Fitting a nanobody to an acidic, helical protein surface

The starting design is a 123-residue nanobody sitting against a mostly helical face of its target, a hybrid cluster protein-associated redox disulfide domain-containing protein from Lachnospiraceae. All structures and mutation effects here are computed predictions, not measurements.

Target sequence: MGLKDLLFGNEEGERTEMENENLVTTEMLVGDIITKHPLAAQFLMECGMGCIHCPASQMESLAEACAVHGIDGEEIVDALNDYLAEHNA

Starting nanobody: QLQLVETGGGLVKPGGSLRLSCVVSGFWRSILALAWVRQAPGKELEWVSSIRPRKGETYYEDSVKGRFTISTDNAKNTLYLQMSSLKPEDTAVYYCARAGVSDIRSVEAMSHWGQGTQVTVSS

Predicted starting complex, target first:
């Protein structure tokens, strides 16, 4: 078992995860989400998360931010991923 | 930009029915809450009904429960309000709006208002 086999196996696992890396999850920090997907900032602001650009908000996970606002984080992330797919195609 | 346009208003007799439509242009699939709000002559805006399309949850103010039905048609990007058993007190301009996700009844949290459609219930 050579080094190349270990790296290739890891790369296949990473590639599968990379194919899913464009999906936003509730565990991601808001700051990372809006950096990776600039369109997400407008979406989240329109959902009532108006201070999305401030440093304190960006250090929260999406789940934490949604909980503070009484919003269902799973619903938000599903809608956000649909929005991004619709506009990134 | 997200734009909402109401149609379907008109003159109807008491006890009659009417269906309002709100066509949404823009980001339909990403909309989490929509509402109908009405304003009778000389009165404040009054929340009527809201829907969370993705969850399938509907909400009604007490005076319209059992008479009005809110719904959506995702293929047509359209919000509906089916009104039945109409009363003169239902006379108002009806607006559709994007509702706040955390407070779907709050008129102050609503945005992207349509221009409104007049409903007149009169004998």
């Amino acid at each position: 078992m050579g080094l190349k086999d270990l790296l290739f196996g890891n790369e296949e696992g990473e590639r599968t995860e990379m194919e899913n890396e464009n999906l936003v999850t509730t565990e991601m920090l808001v700051g990372d989400i809006i950096t990776k997907h600039p369109l997400a900032a407008q979406f989240l602001m329109e959902c009532g998360m108006g201070c999305i650009h401030c440093p304190a908000s960006q250090m929260e996970s999406l789940a934490e931010a949604c909980a503070v606002h009484g919003i269902d984080g799973e619903e938000i992330v599903d809608a956000l991923n649909d929005y991004l797919a619709e506009h990134n195609a | 930009q997200l734009q909402l346009v109401e149609t379907g208003g008109g003159l109807v007799k008491p006890g009659g029915s009417l269906r309002l439509s709100c066509v949404v242009s823009g980001f339909w699939r990403s909309i989490l809450a929509l509402a109908w709000v009405r304003q009778a002559p000389g009165k404040e805006l009054e929340w009527v009904s809201s829907i969370r399309p993705r969850k399938g949850e509907t909400y009604y103010e007490d005076s319209v429960k059992g008479r009005f039905t809110i719904s959506t048609d995702n293929a047509k990007n359209t919000l509906y309000l089916q009104m039945s058993s109409l009363k003169p007190e239902d006379t108002a301009v009806y607006y559709c709006a994007r509702a706040g996700v955390s407070d779907i009844r709050s008129v102050e949290a609503m945005s992207h208002w349509g221009q409104g459609t007049q409903v007149t219930v009169s004998s």

Numbering is sequential along each chain and follows no antibody scheme. In the binder's CDR1 loop, F27 rests on target Y83 and H87, R29 on D82, S30 on F43 and Y83, and L32 on E75, I76 and A79. In CDR2, R54 lies against target D78 and A79 and forms a salt bridge with D82, while K55 pairs with D72 and touches E75. In CDR3, R98 pairs with target E46, and V101 meets C47 and I71. All mutations below are in the binder.

With F27H+G100A+S102A in round 1, the predicted association with the target improves. F27 lay on target Y83 and H87, whereas H27, a ring with polar nitrogens, hydrogen bonds to E86 and H87. A100 touches target C47, where glycine had no steady contact. Position 102, which only grazed the target, now sits on G48 and I71, and the backbones of binder V101 and A102 hydrogen bond to that of C47. Binder R52 also gains a salt bridge to target E75. No single mutation can take the credit, and all three enter the running best.

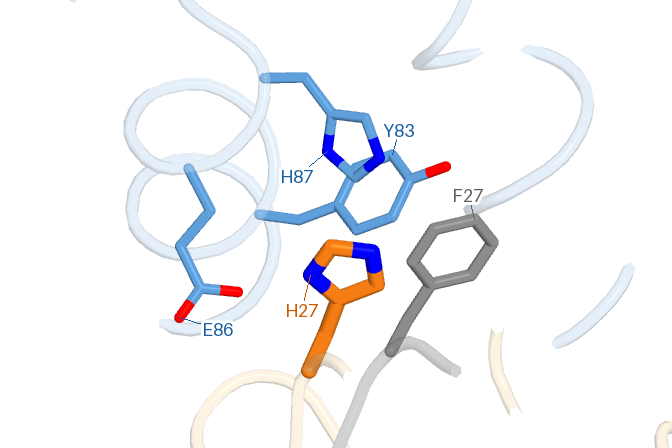
F27H near target Y83, E86 and H87, with the old side chain in gray, the new one in orange and target residues in blue. Dashes in these pictures mark polar contacts in a single prediction; a bond that most other predictions lack is treated as absent in the text.

In round 2, L32V+R52Y+R54H+R98N is predicted to strongly disfavor complex formation. The three arginines formed salt bridges to target E75, D82 and E46, and L32 covered E75, I76 and A79. The variant cannot be placed reliably, so its contacts are unknown. Losing so much positive charge opposite an acidic surface is a plausible cause, and the set is dropped.

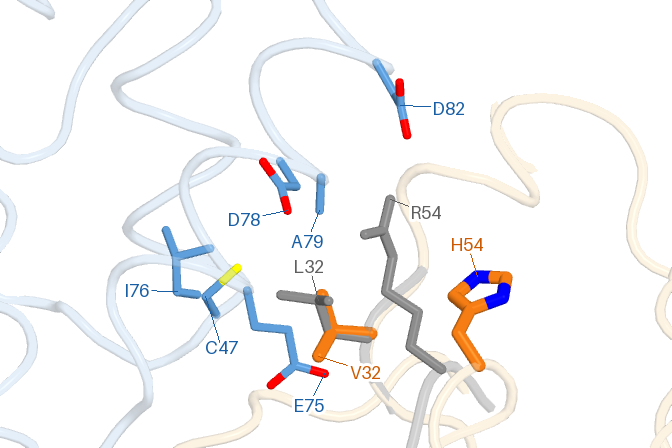
L32V and R54H overlaid on the earlier design's pose, with target C47, E75, I76, D78, A79 and D82.

In round 3, the modelled interaction between the target and the R29Y variant suffers. In the running best, R29 lies against target D82 and forms a salt bridge with it. Tyrosine cannot supply that charge, which may be why no dependable pose emerges. R29 stays.

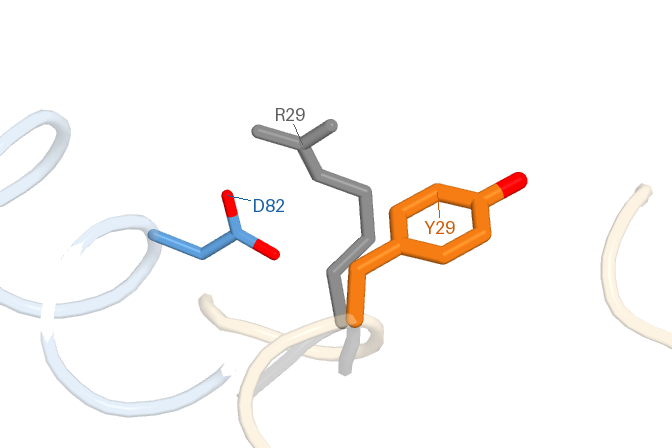
R29Y beside target D82.

I'd call round 4's H27F+R29S+P53R+A102G a heavy loser for predicted binding. It removes the side chains that bonded to target E86, H87 and D82, trims the alanine lying on G48 and I71, and replaces a proline that had no steady contact. With the variant's placement uncertain, the blame cannot be divided, and none of these is kept.

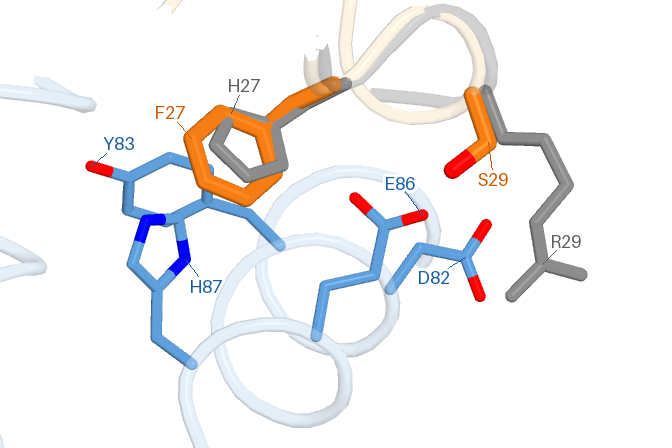
H27F and R29S overlaid on the earlier design's pose, with target D82, Y83, E86 and H87.

With S30W in round 5, the computed association improves. Serine touched only target Y83 in the running best. Tryptophan spreads across F43, A79, Y83 and H87 and hydrogen bonds to E86, so its large ring probably covers a nonpolar patch that serine left open. Elsewhere, binder S111 gains contact with target E46, while H27 loses its bond to target H87 and R54 its contact with target D78. W30 is carried forward.

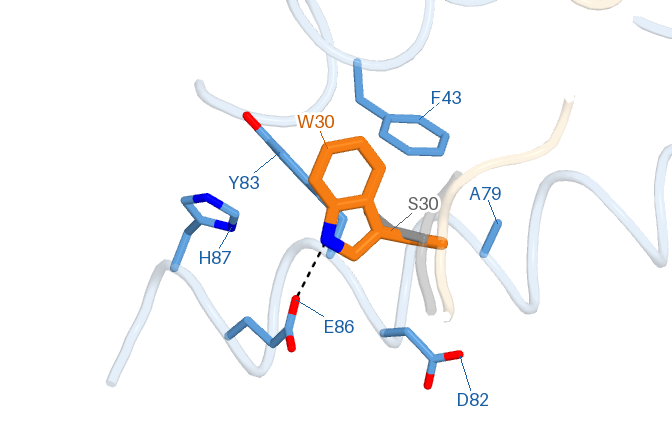
S30W among target F43, A79, D82, Y83, E86 and H87.

In round 6, H27I+R29Q+L32R+R54E is expected to disfavor complex formation severely. The old residues supplied polar bonds to target E86 and D82 and nonpolar contact with I76 and A79. No trustworthy pose results, but in the old arrangement E54 would face acidic residues and R32 would bring charge to a partly nonpolar spot. Either could hurt, and the running best stands.

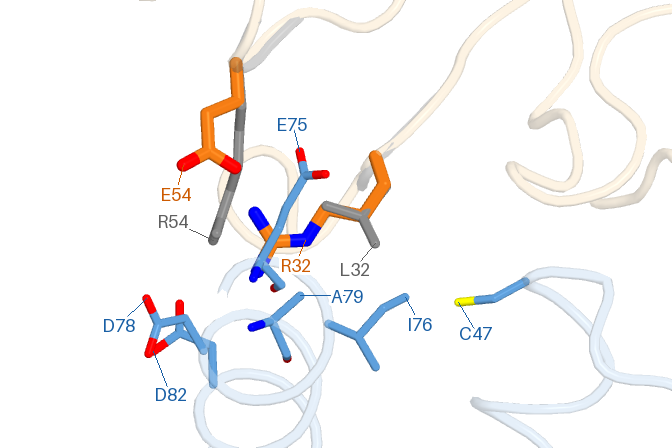
L32R and R54E overlaid on the earlier design's pose, with target C47, E75, I76, D78, A79 and D82.

In round 7, the predicted interaction of the R52H variant with the target suffers badly. R52 formed a salt bridge with target E75, and the variant has no reliable placement. Histidine is shorter and mostly uncharged, which suggests that this version of the binder depends on arginine's reach or charge. The mutation is set aside.

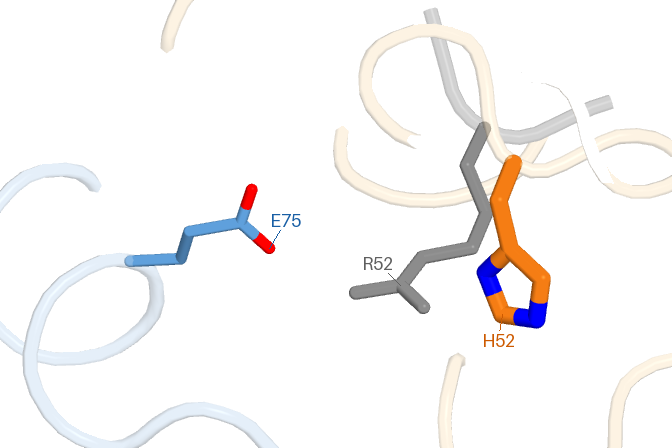
R52H beside target E75.

I'd call R54D, in round 8, a loser by a wide margin for modelled binding. R54 lay on target A79 and paired with D82. The new contacts are uncertain, but aspartate would put negative charge near target D78 and D82, plausibly turning attraction into repulsion. R54 stays.

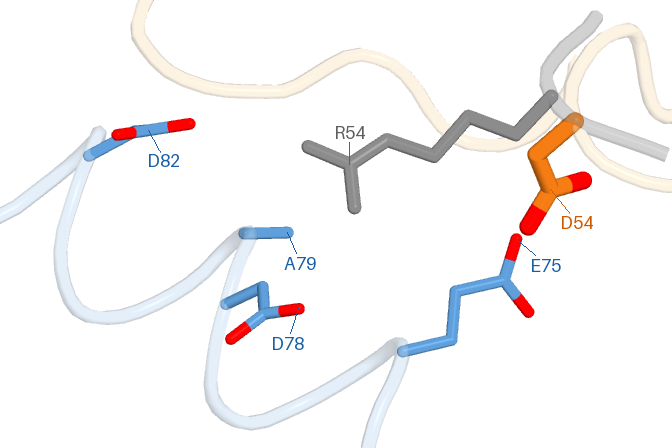
R54D overlaid on the earlier design's pose, with target E75, D78, A79 and D82.

With R29N in round 9, the predicted association deteriorates sharply. R29, whose salt bridge now goes to target E86, gives way to an asparagine that hydrogen bonds to the same residue, and binder S111 loses contact with target E46. Trading a charged pair for a neutral donor may matter here, though these modest changes hardly explain so large a drop. R29 is retained.

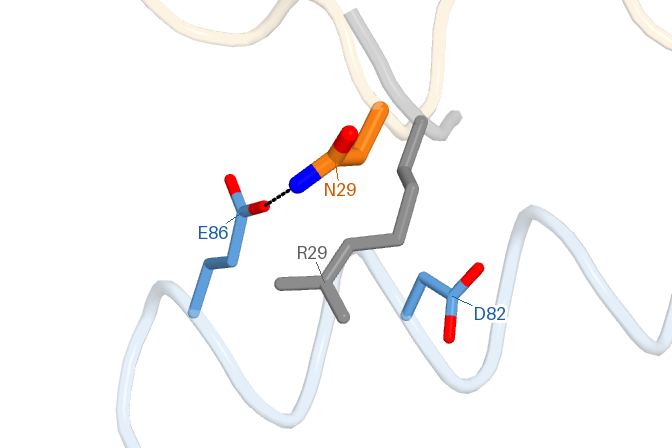
R29N near target D82 and E86.

In round 10, R29S+W30S+A100N weighs heavily against complex formation in the prediction. It gives up the salt bridge to target E86 and the broad tryptophan contact, and puts a larger polar side chain where alanine met target C47. The pose is unresolved. Round 5 makes the loss of W30 a reasonable suspect, but nothing here isolates it, and all three are discarded.

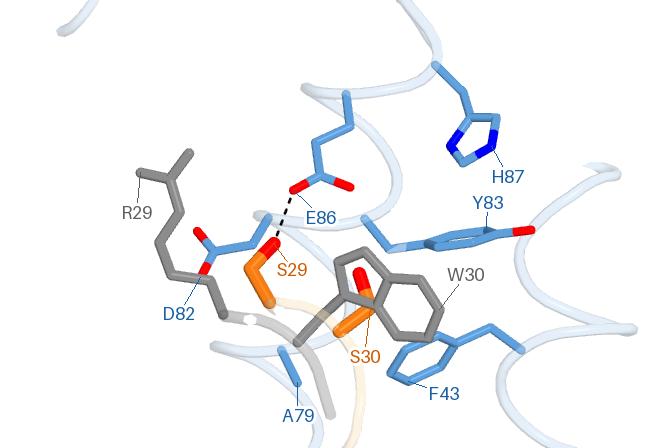
W30S and R29S with target F43, A79, D82, Y83, E86 and H87.

In round 11, the computed interaction between the target and the R52T variant suffers. The salt bridge to target E75 disappears, and threonine, probably too short to reach, makes no lasting contact in its place. The running best keeps R52.

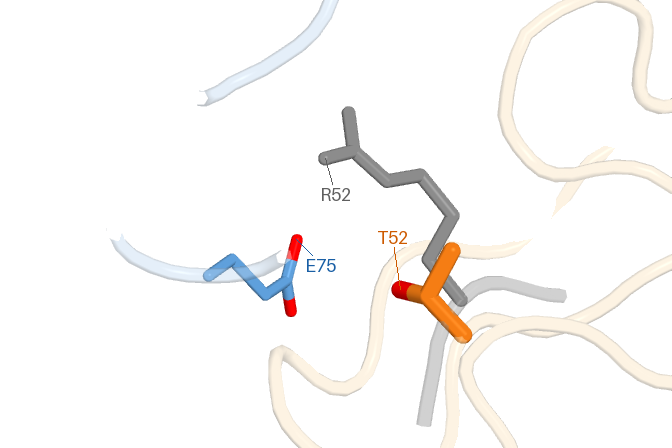
R52T beside target E75.

I'd call round 12's G26P a winner for predicted binding. Glycine only brushed target E86, proline has no steady contact, and binder V101 stops resting on target C47, so the contacts do not explain the gain. Proline restricts the backbone and may help hold CDR1 in a suitable shape. P26 joins the running best.

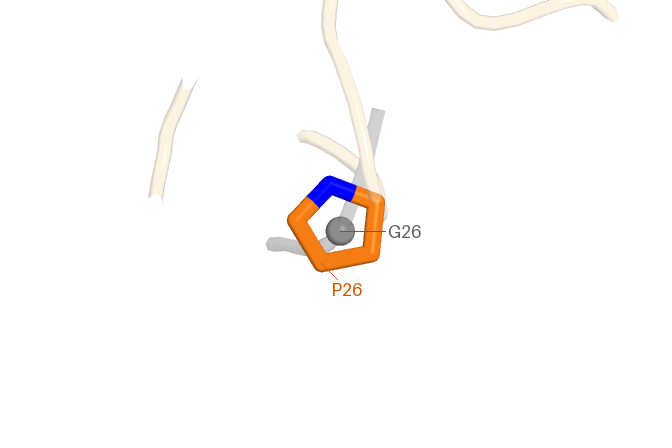
G26P, with no target residue close enough to be drawn.

With R29N in round 13, the modelled association seems to hold. R29 touched target D82 and paired with E86, while N29 hydrogen bonds to E86. Binder H27 still touches E86 but loses its hydrogen bond. The same mutation cost a great deal in round 9, and the two backgrounds differ only by G26P, so perhaps a stiffer loop needs the arginine less. With no clear gain, R29 stays.

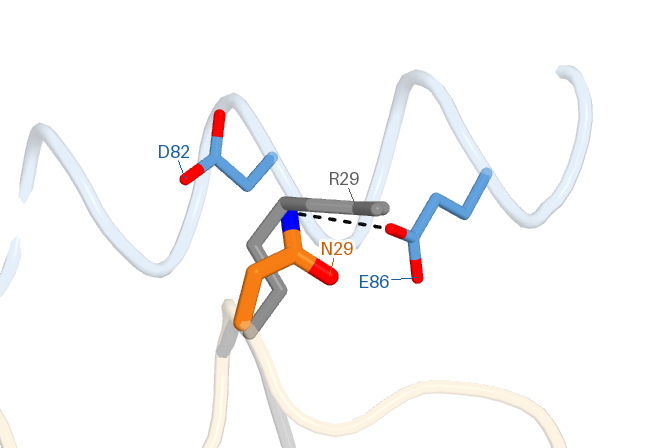
R29N alongside target D82 and E86.

In round 14, R54W is predicted to disfavor complex formation. Arginine's contact with target A79 and its salt bridge to D82 are lost, and tryptophan finds no stable partner. Bulk appears to be a poor substitute for positive charge on this acidic stretch, and the mutation is dropped.

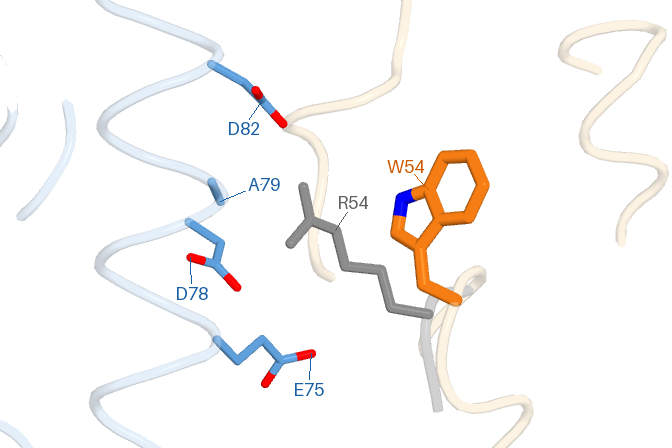
R54W with target E75, D78, A79 and D82.

In round 15, the expected interaction between the target and the R29N+R52H+E108S variant suffers greatly. The arginines paired with target E86 and E75, while binder E108 had no steady contact. The variant cannot be positioned with confidence. The result echoes R52H in round 7, though losing both salt bridges together could also matter. The running best is unchanged.

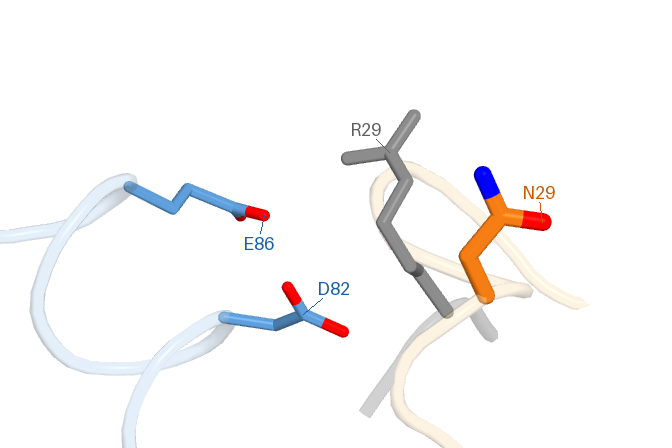
R29N overlaid on the earlier design's pose, with target D82 and E86.

With R52H+P53V+E57T+I104P in round 16, the predicted association improves. H52 only grazes target E75, where arginine formed a salt bridge, and the other three positions have no steady contact before or after. Binder V101 settles back onto target C47, while R54 leaves target A79 and K55 leaves target E75. These contacts do not readily explain the gain. The accompanying mutations may reshape the loops, or removing binder E57 may offset the lost positive charge, but neither idea is tested separately. All four are kept.

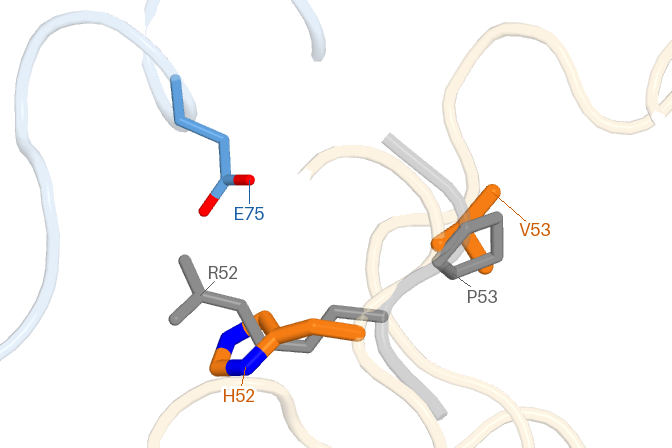
R52H and P53V near target E75.

The best design overall is therefore G26P+F27H+S30W+R52H+P53V+E57T+G100A+S102A+I104P. Its interface is modelled with confidence, and its predicted binding is far better than that of the start.

Final nanobody: QLQLVETGGGLVKPGGSLRLSCVVSPHWRWILALAWVRQAPGKELEWVSSIHVRKGTTYYEDSVKGRFTISTDNAKNTLYLQMSSLKPEDTAVYYCARAAVADPRSVEAMSHWGQGTQVTVSS

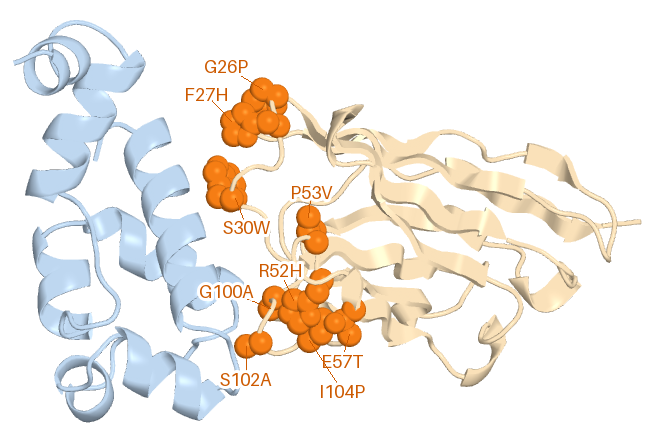
The whole final complex, with the target in pale blue, the binder in pale orange and side chains that differ from the start as orange spheres.

Against this target, the predictions favor nonpolar contacts bordered by positive charge. Tryptophan at binder position 30 is the best-supported gain in contact, covering target F43, A79, D82 and Y83 and hydrogen bonding to E86. Nearby, binder H27 offers E86 a polar partner, and L32 lies on target E75, I76 and A79. Compact nonpolar residues at binder positions 100 to 102 fit around target C47, G48 and I71 and accompany backbone hydrogen bonds to C47, although their individual contributions are untested.

At the acidic border, the predictions favor long, basic side chains. In the final model, binder K55 and R98 pair with target D72 and E46, while R29 and R54 lie against target D82 and E75 without their earlier salt bridges. They also favor proline at binder position 26, just outside the contact surface. They argue against an acidic or bulky aromatic residue at 54, and against casually removing arginine at 29 or 52, since those losses are tolerated only alongside other changes in the loops.